Minibinder variants against the thiosulfate sulfurtransferase GlpE

The starting design is a 73-residue helical minibinder that rests its first and third helices against GlpE, a thiosulfate sulfurtransferase from Gammaproteobacteria.

Starting design: SEEEEEEERKLVQELIQKILEAVKKGGITPEELKKLIDKSYEEVKKKVGDEEQVEDFKTFLEILYKLFVKKNQ

Target: MSNWTHITADELLPNITEWNIVDIRDGNAFSQGHIPGAFHLTNDNVYDYIHKHDFTTPLVVVCYVGNSSRGAAEVLSNSGFENVYSLDGGMSFWRSAHPNIIEFQDD

On binder helix 1, R9 and Q13 hydrogen-bond to target N67, while I16 and L20 lie against target S68 and E74. On helix 3, D56 meets the target loop at C63 and Y64, T59 bonds to the backbone of target I24, and F60 covers target G71. Further along, binder I63, L64 and L67 meet a largely nonpolar target patch that includes L41, V46, Y47, I50 and V75.

All structures and binding effects here are computed estimates, not yet confirmed by experiment. Each variant is built on the best design so far, called the template, and mutated positions always refer to the binder.

Variant 1. With V to I at position 12, Q to V at position 17 and I to M at position 63, predicted target engagement falls far below the template's. M63 keeps most of the isoleucine's neighbours but loses target N43, and binder T59 loses its bond to the target I24 backbone. I12 settles against target N67, while V17 has no steady partner. The longer methionine may disturb how helix 3 sits, though its effect is not isolated.

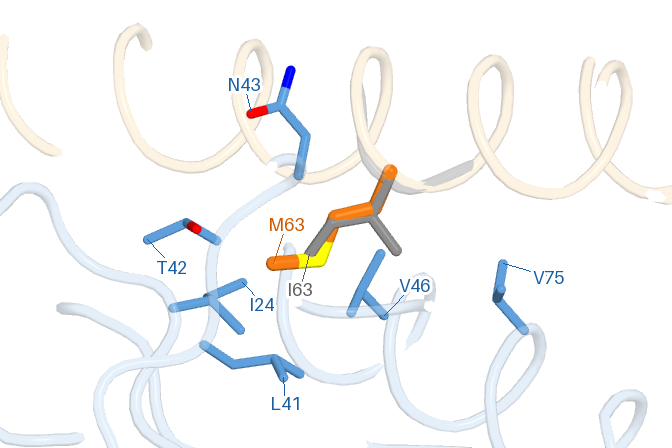
I to M at position 63 among target I24, L41, T42, N43, V46 and V75, with the old side chain gray, the new one orange and target residues blue. Only one of the repeated predictions is pictured each time, with dashes for its possible hydrogen bonds; only those that persist from model to model count as bonds in the text.

Variant 2. The variant with F to N at position 60 is predicted to perform far worse than the template. No reliable bound arrangement emerges, so new contacts cannot be read. Target G71 has no side chain, and the phenylalanine ring probably fills the space above it in a way that a small polar amide cannot.

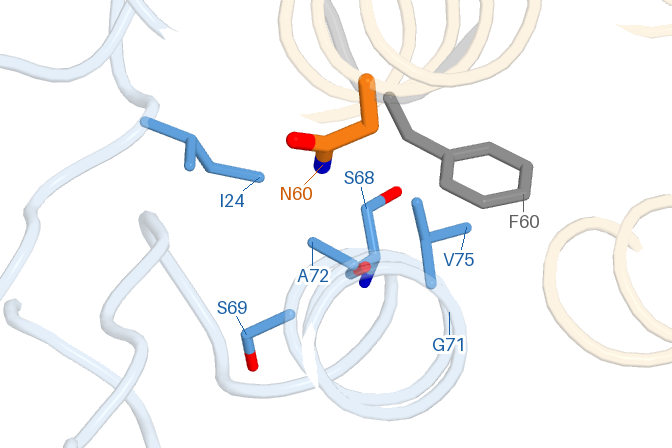
F to N at position 60, overlaid on the template's pose near target S68, G71, A72 and V75.

Variant 3. With V to Q at position 12, T to M at position 59 and F to K at position 60, the binder's modelled hold is far weaker. Again it cannot be placed with confidence. The mutations remove both the threonine that bonds to target I24 and the ring over target G71. Variant 2 suggests that losing the ring could be enough.

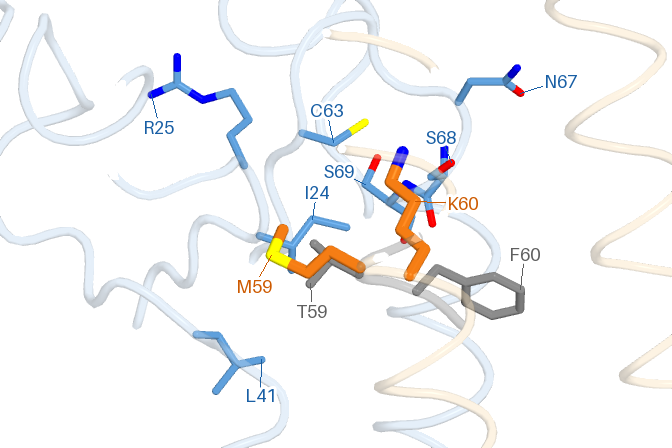
F to K at position 60 and T to M at position 59, overlaid on the template's pose near target I24, R25, C63 and S68.

Variant 4. With E to H at position 52, predicted binding comes out stronger than for the template. Both side chains lie against target Y64, so the contacts do not explain the gain. An imidazole may simply be a better neighbour for the tyrosine ring than a carboxylate. H52 is carried forward in the new template.

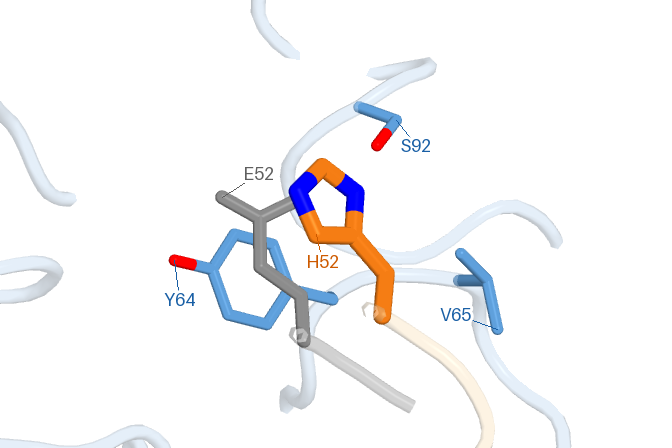
E to H at position 52, with target Y64, V65 and S92.

Variant 5. L to N at position 67 is a computed regression from the template. The leucine rests on target V46 and I50, whereas the asparagine turns to target V75 and hydrogen-bonds to S79. The new bond apparently does not repay the lost hydrophobic contact, and the leucine stays.

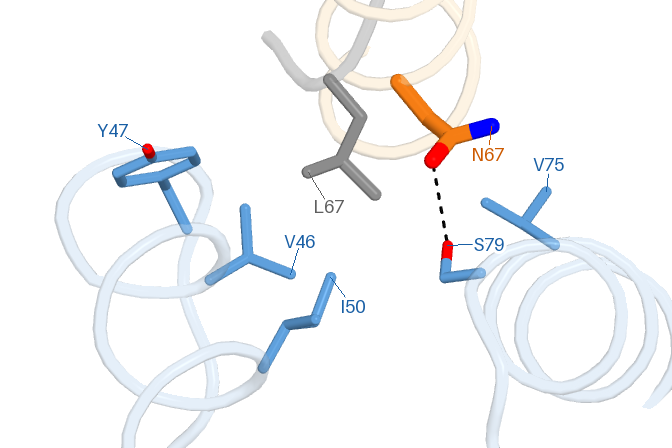
L to N at position 67, with target V46, Y47, I50, V75 and S79.

Variant 6. Once Q to K at position 17 is introduced, the design is expected to bind about as tightly as before. The glutamine only grazes target E74, and the lysine forms no lasting contact despite its complementary charge. The template is unchanged.

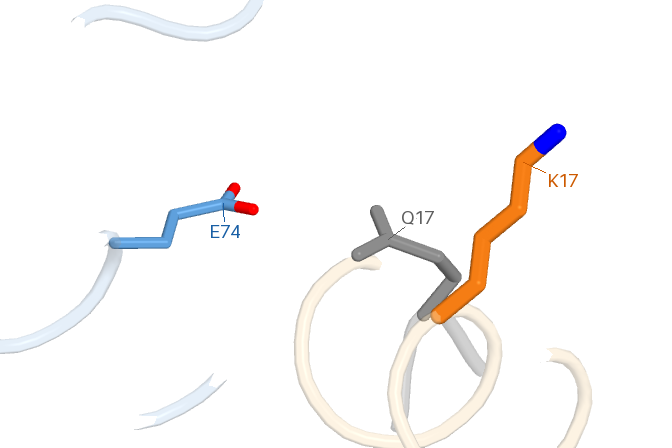
Q to K at position 17, with target E74.

Variant 7. R to K at position 9, Q to E at position 17 and F to H at position 68 leave predicted engagement comparable to the template's. Position 9 moves from target N67 to V65, and binder Q13 loses its hydrogen bonds to N67. New contacts from binder V12 and I63 may compensate. Neither E17 nor H68 engages the target, and nothing is kept.

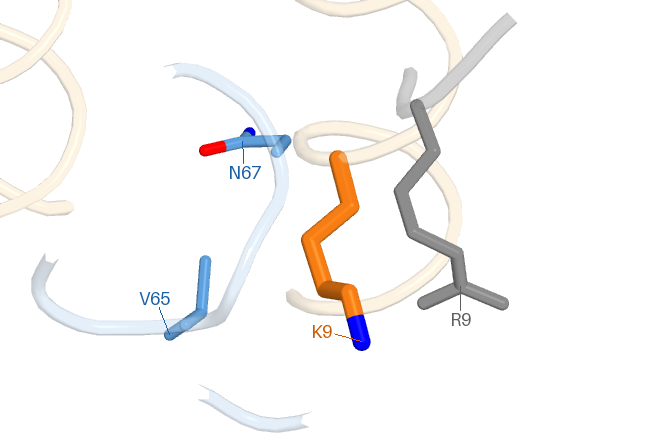
R to K at position 9, with target V65 and N67.

Variant 8. The variant with Q to V at position 17, E to K at position 55 and K to D at position 70 is predicted to perform on par with the template. K55 turns a like-charge pairing with target D26 into a salt bridge, D70 still touches target Y47, and V17 stays clear. The bridge may be worth little, or be offset by losses such as binder Q13's bond to the target N67 backbone. The template stands.

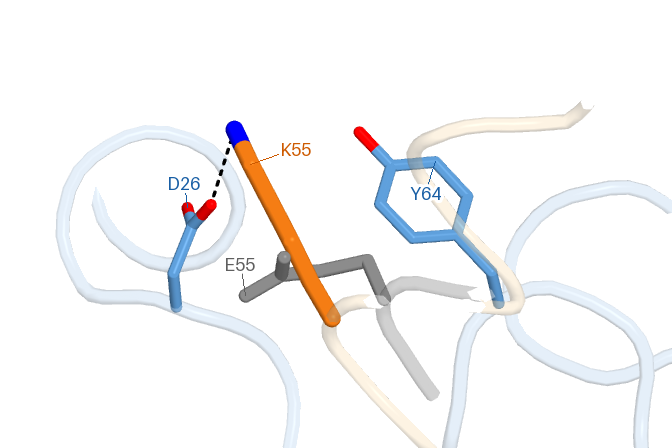
E to K at position 55, with target D26 and Y64.

Variant 9. After Q to L at position 13, F to L at position 57 and E to S at position 62, the modelled hold is essentially unchanged. L13 gives up hydrogen bonding but lies against target N67 and R70. Position 57 bonds to target S68 through its backbone, which leucine preserves, and S62 still reaches target N43. None is carried forward.

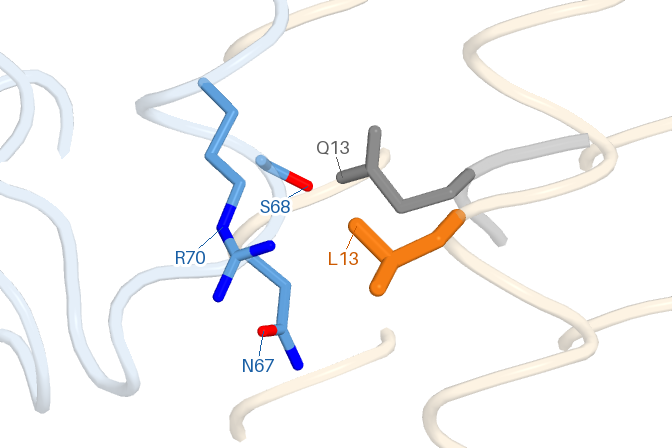
Q to L at position 13, with target N67, S68 and R70.

Variant 10. With I to Q at position 16, Q to E at position 53 and T to S at position 59, computed binding comes out stronger than for the template. Q16 stays on target S68 and adds hydrogen bonds to target N67 and the backbone of N67 and G71. E53 retains the bond to target N67 and fits more closely against V65 and N67. S59 preserves the bond to the target I24 backbone. No single mutation can be credited, and all three enter the template.

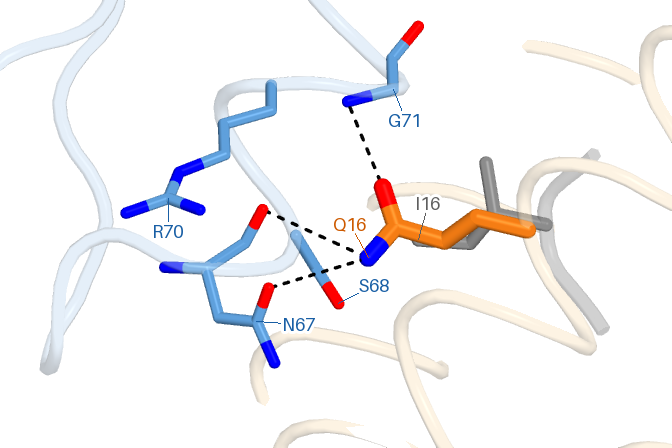
I to Q at position 16, with target N67, S68, R70 and G71.

Variant 11. R to N at position 9, L to Y at position 20 and F to E at position 60 sharply reduce predicted engagement relative to the template. Each new side chain finds a hydrogen bond: N9 to target N67, Y20 to the target G71 backbone and E60 to target S68. However, binder Q16 loses target S68 and G71. Burying a carboxylate in place of the ring is a likely cost, consistent with the other polar replacements of F60.

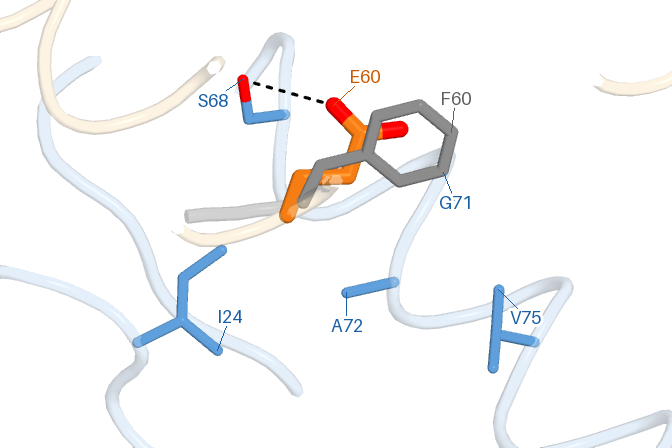
F to E at position 60, with target I24, S68, G71, A72 and V75.

Variant 12. D to Q at position 50, E to R at position 62 and K to A at position 70 bring no clear computed change from the template. R62 adds a hydrogen bond to target N43, A70 still touches target Y47, and Q50 loses a marginal contact with target V65. These positions appear tolerant, and the template stays.

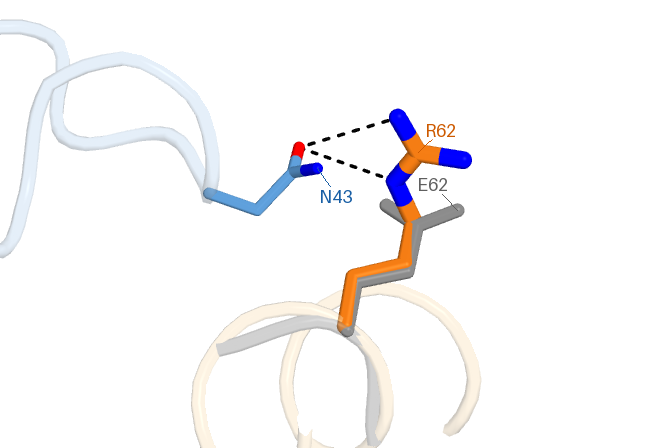
E to R at position 62, with target N43.

Variant 13. Once Q to I at position 16, H to E at position 52 and E to Q at position 62 are introduced, expected binding is about level with the template's. I16 loses the glutamine's hydrogen bonds, while binder Q13 regains its bond to the target N67 backbone. E52 and Q62 stay against target Y64 and N43. Two earlier mutations are undone at no clear cost, which suggests that E53 or S59 matters more in this background. The template keeps Q16 and H52.

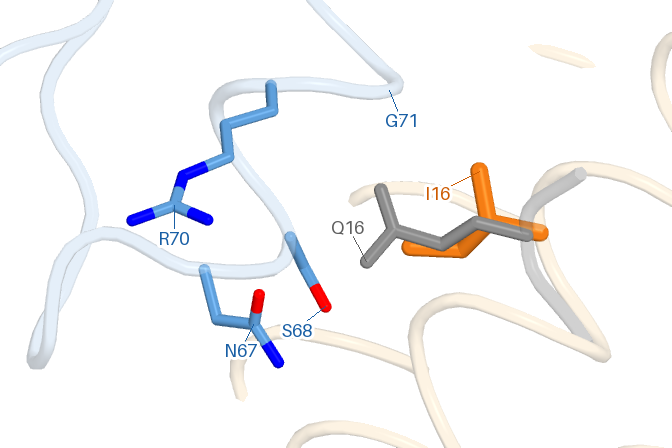
Q to I at position 16, with target N67, S68, R70 and G71.

Variant 14. The variant with E to V at position 53 is predicted to perform worse than the template. The glutamate lies along target V65 and hydrogen-bonds to N67, while the valine scarcely reaches either. Binder Q16 also loses its bonds to the target backbone. A hydrogen-bonding side chain here seems to help organize the network around target N67.

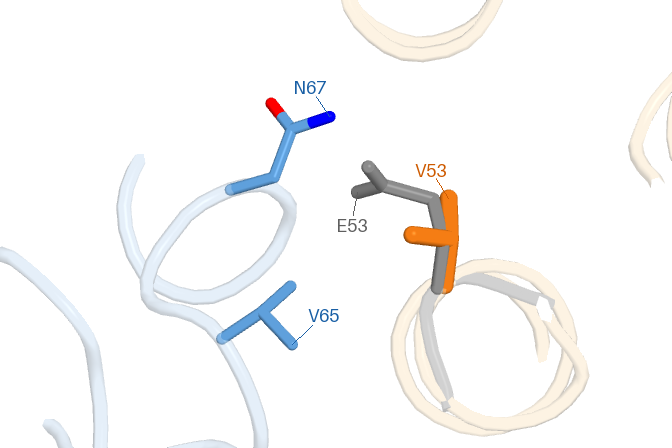
E to V at position 53, with target V65 and N67.

Variant 15. In the variant with E to D at position 53, the modelled hold is about the same. Although shorter, the aspartate still touches target V65 and bonds to N67. Taken with the valine result, this suggests that the polar group matters more than the length. E53 is retained.

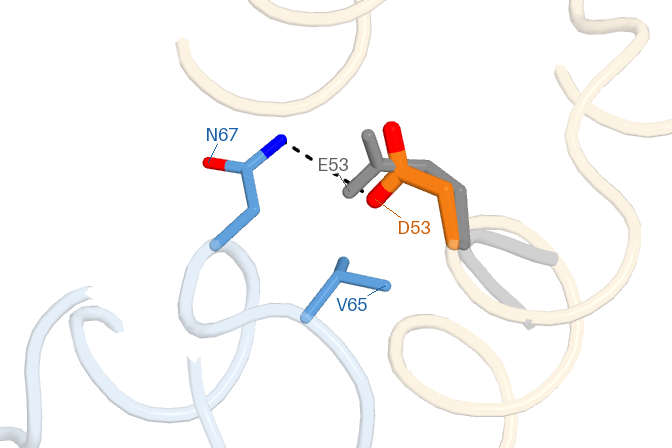
E to D at position 53, with target V65 and N67.

Variant 16. With K to D at position 24, F to M at position 57 and E to V at position 62, predicted binding comes out about equal to the template's. D24 loses only a glancing contact with target M1, M57 keeps the backbone bond to target S68, and V62 stays against target N43. The retained contacts seem to depend little on side-chain identity. Nothing is adopted.

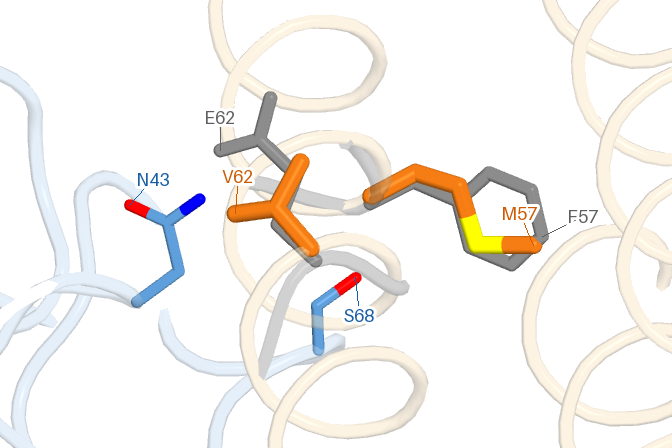
F to M at position 57 and E to V at position 62, with target N43 and S68.

Variant 17. Q to Y at position 16, K to Y at position 24 and F to I at position 57 amount to a computed regression from the template. Y16 leans on target R70 and G71 without the glutamine's hydrogen bonds, and binder R9 and Q13 lose theirs to target N67. Y24 gains a bond to target N78, and I57 keeps the backbone bond to target S68. The bulky ring at position 16 may push helix 1 off target N67, though the other mutations could contribute.

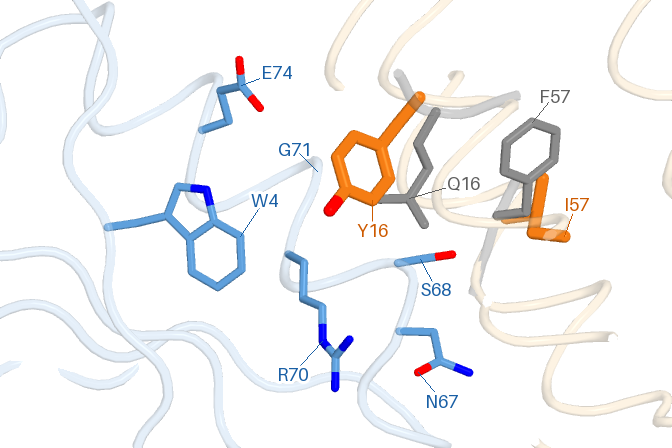
Q to Y at position 16 and F to I at position 57, with target N67, S68, R70 and G71.

Variant 18. Once Q to L at position 16, E to Y at position 55 and S to L at position 59 are introduced, the design is predicted to become a weaker binder. L16 only brushes the glutamine's former partners, and Y55 leaves both target D26 and Y64. L59, lacking a hydroxyl, trades the bond to target I24 for contact with R25 and D26. The lost hydrogen bonds are a plausible cause, but the three effects cannot be separated.

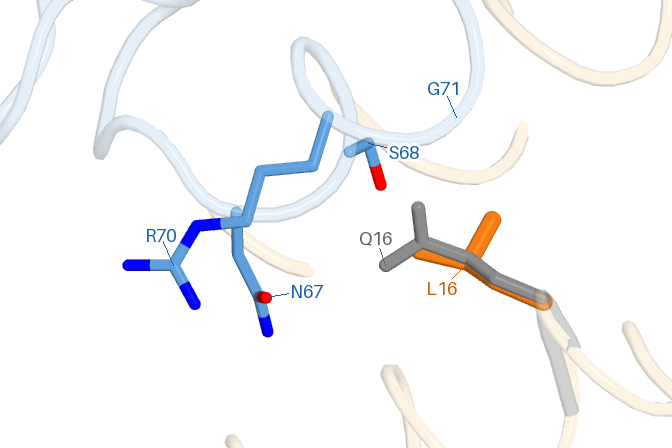
Q to L at position 16, with target N67, S68, R70 and G71.

Variant 19. D to T at position 56 reduces predicted engagement relative to the template. The aspartate hydrogen-bonds to the backbone of target Y64 and V65, whereas the threonine merely touches target I24, R25 and C63. Several helix 1 contacts with target N67 also lapse. The loop's backbone amides probably cradle the carboxylate, a role that a neutral hydroxyl fills poorly.

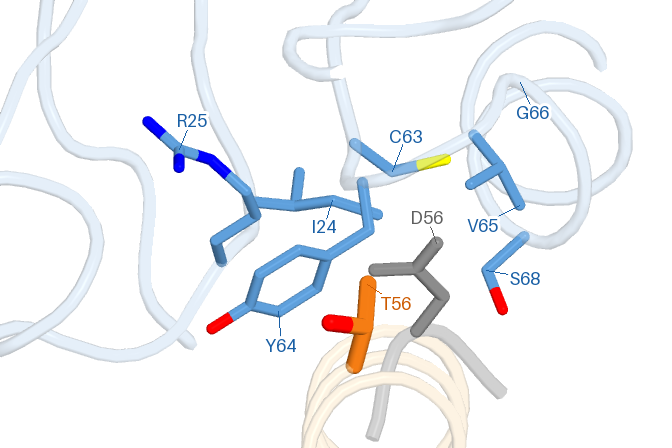
D to T at position 56, with target I24, R25, C63, Y64 and V65.

The best design overall is variant 10, which carries E to H at position 52, I to Q at position 16, Q to E at position 53 and T to S at position 59. Its interface is modelled with confidence, and it is predicted to bind better than the starting design.

Final design: SEEEEEEERKLVQELQQKILEAVKKGGITPEELKKLIDKSYEEVKKKVGDEHEVEDFKSFLEILYKLFVKKNQ

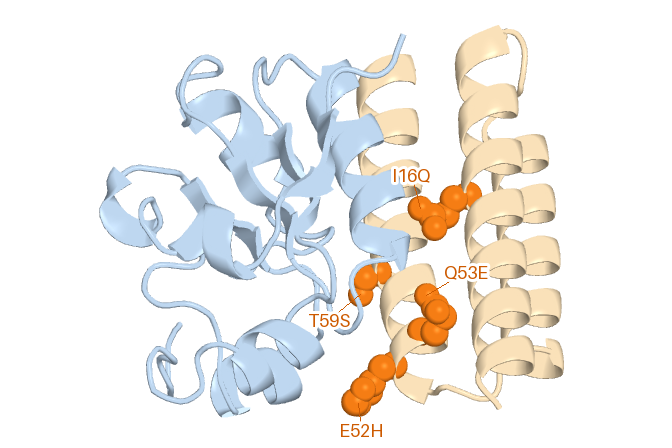
The final complex, with the target pale blue, the binder pale orange and the side chains that differ from the start as orange spheres.

Against GlpE, the predictions favor hydrophobic anchors on helix 3: phenylalanine at position 60 over target G71, and leucine at position 67 on target V46, Y47 and I50. Beside these, they favor aspartate at position 56 facing the backbone of target Y64 and V65, and glutamate or aspartate at position 53 bonding to target N67. Histidine at position 52 helps when introduced alone, although it appears dispensable in a later combination.

Evidence from combined mutations is less direct. It supports isoleucine at position 63, a small hydroxyl side chain at position 59 for the target I24 backbone, and glutamine or isoleucine at position 16. Positions 17, 62 and 70 accept varied side chains, and position 57 accepts leucine or methionine.

The predictions argue against polar or charged replacements for the hydrophobic anchors, above all F60, and against removing the hydrogen-bonding groups that suit positions 53 and 56. Variants that add a salt bridge to target D26 or a hydrogen bond to target N43 show no net predicted gain, so preserving the anchors and their neighbouring polar contacts comes first.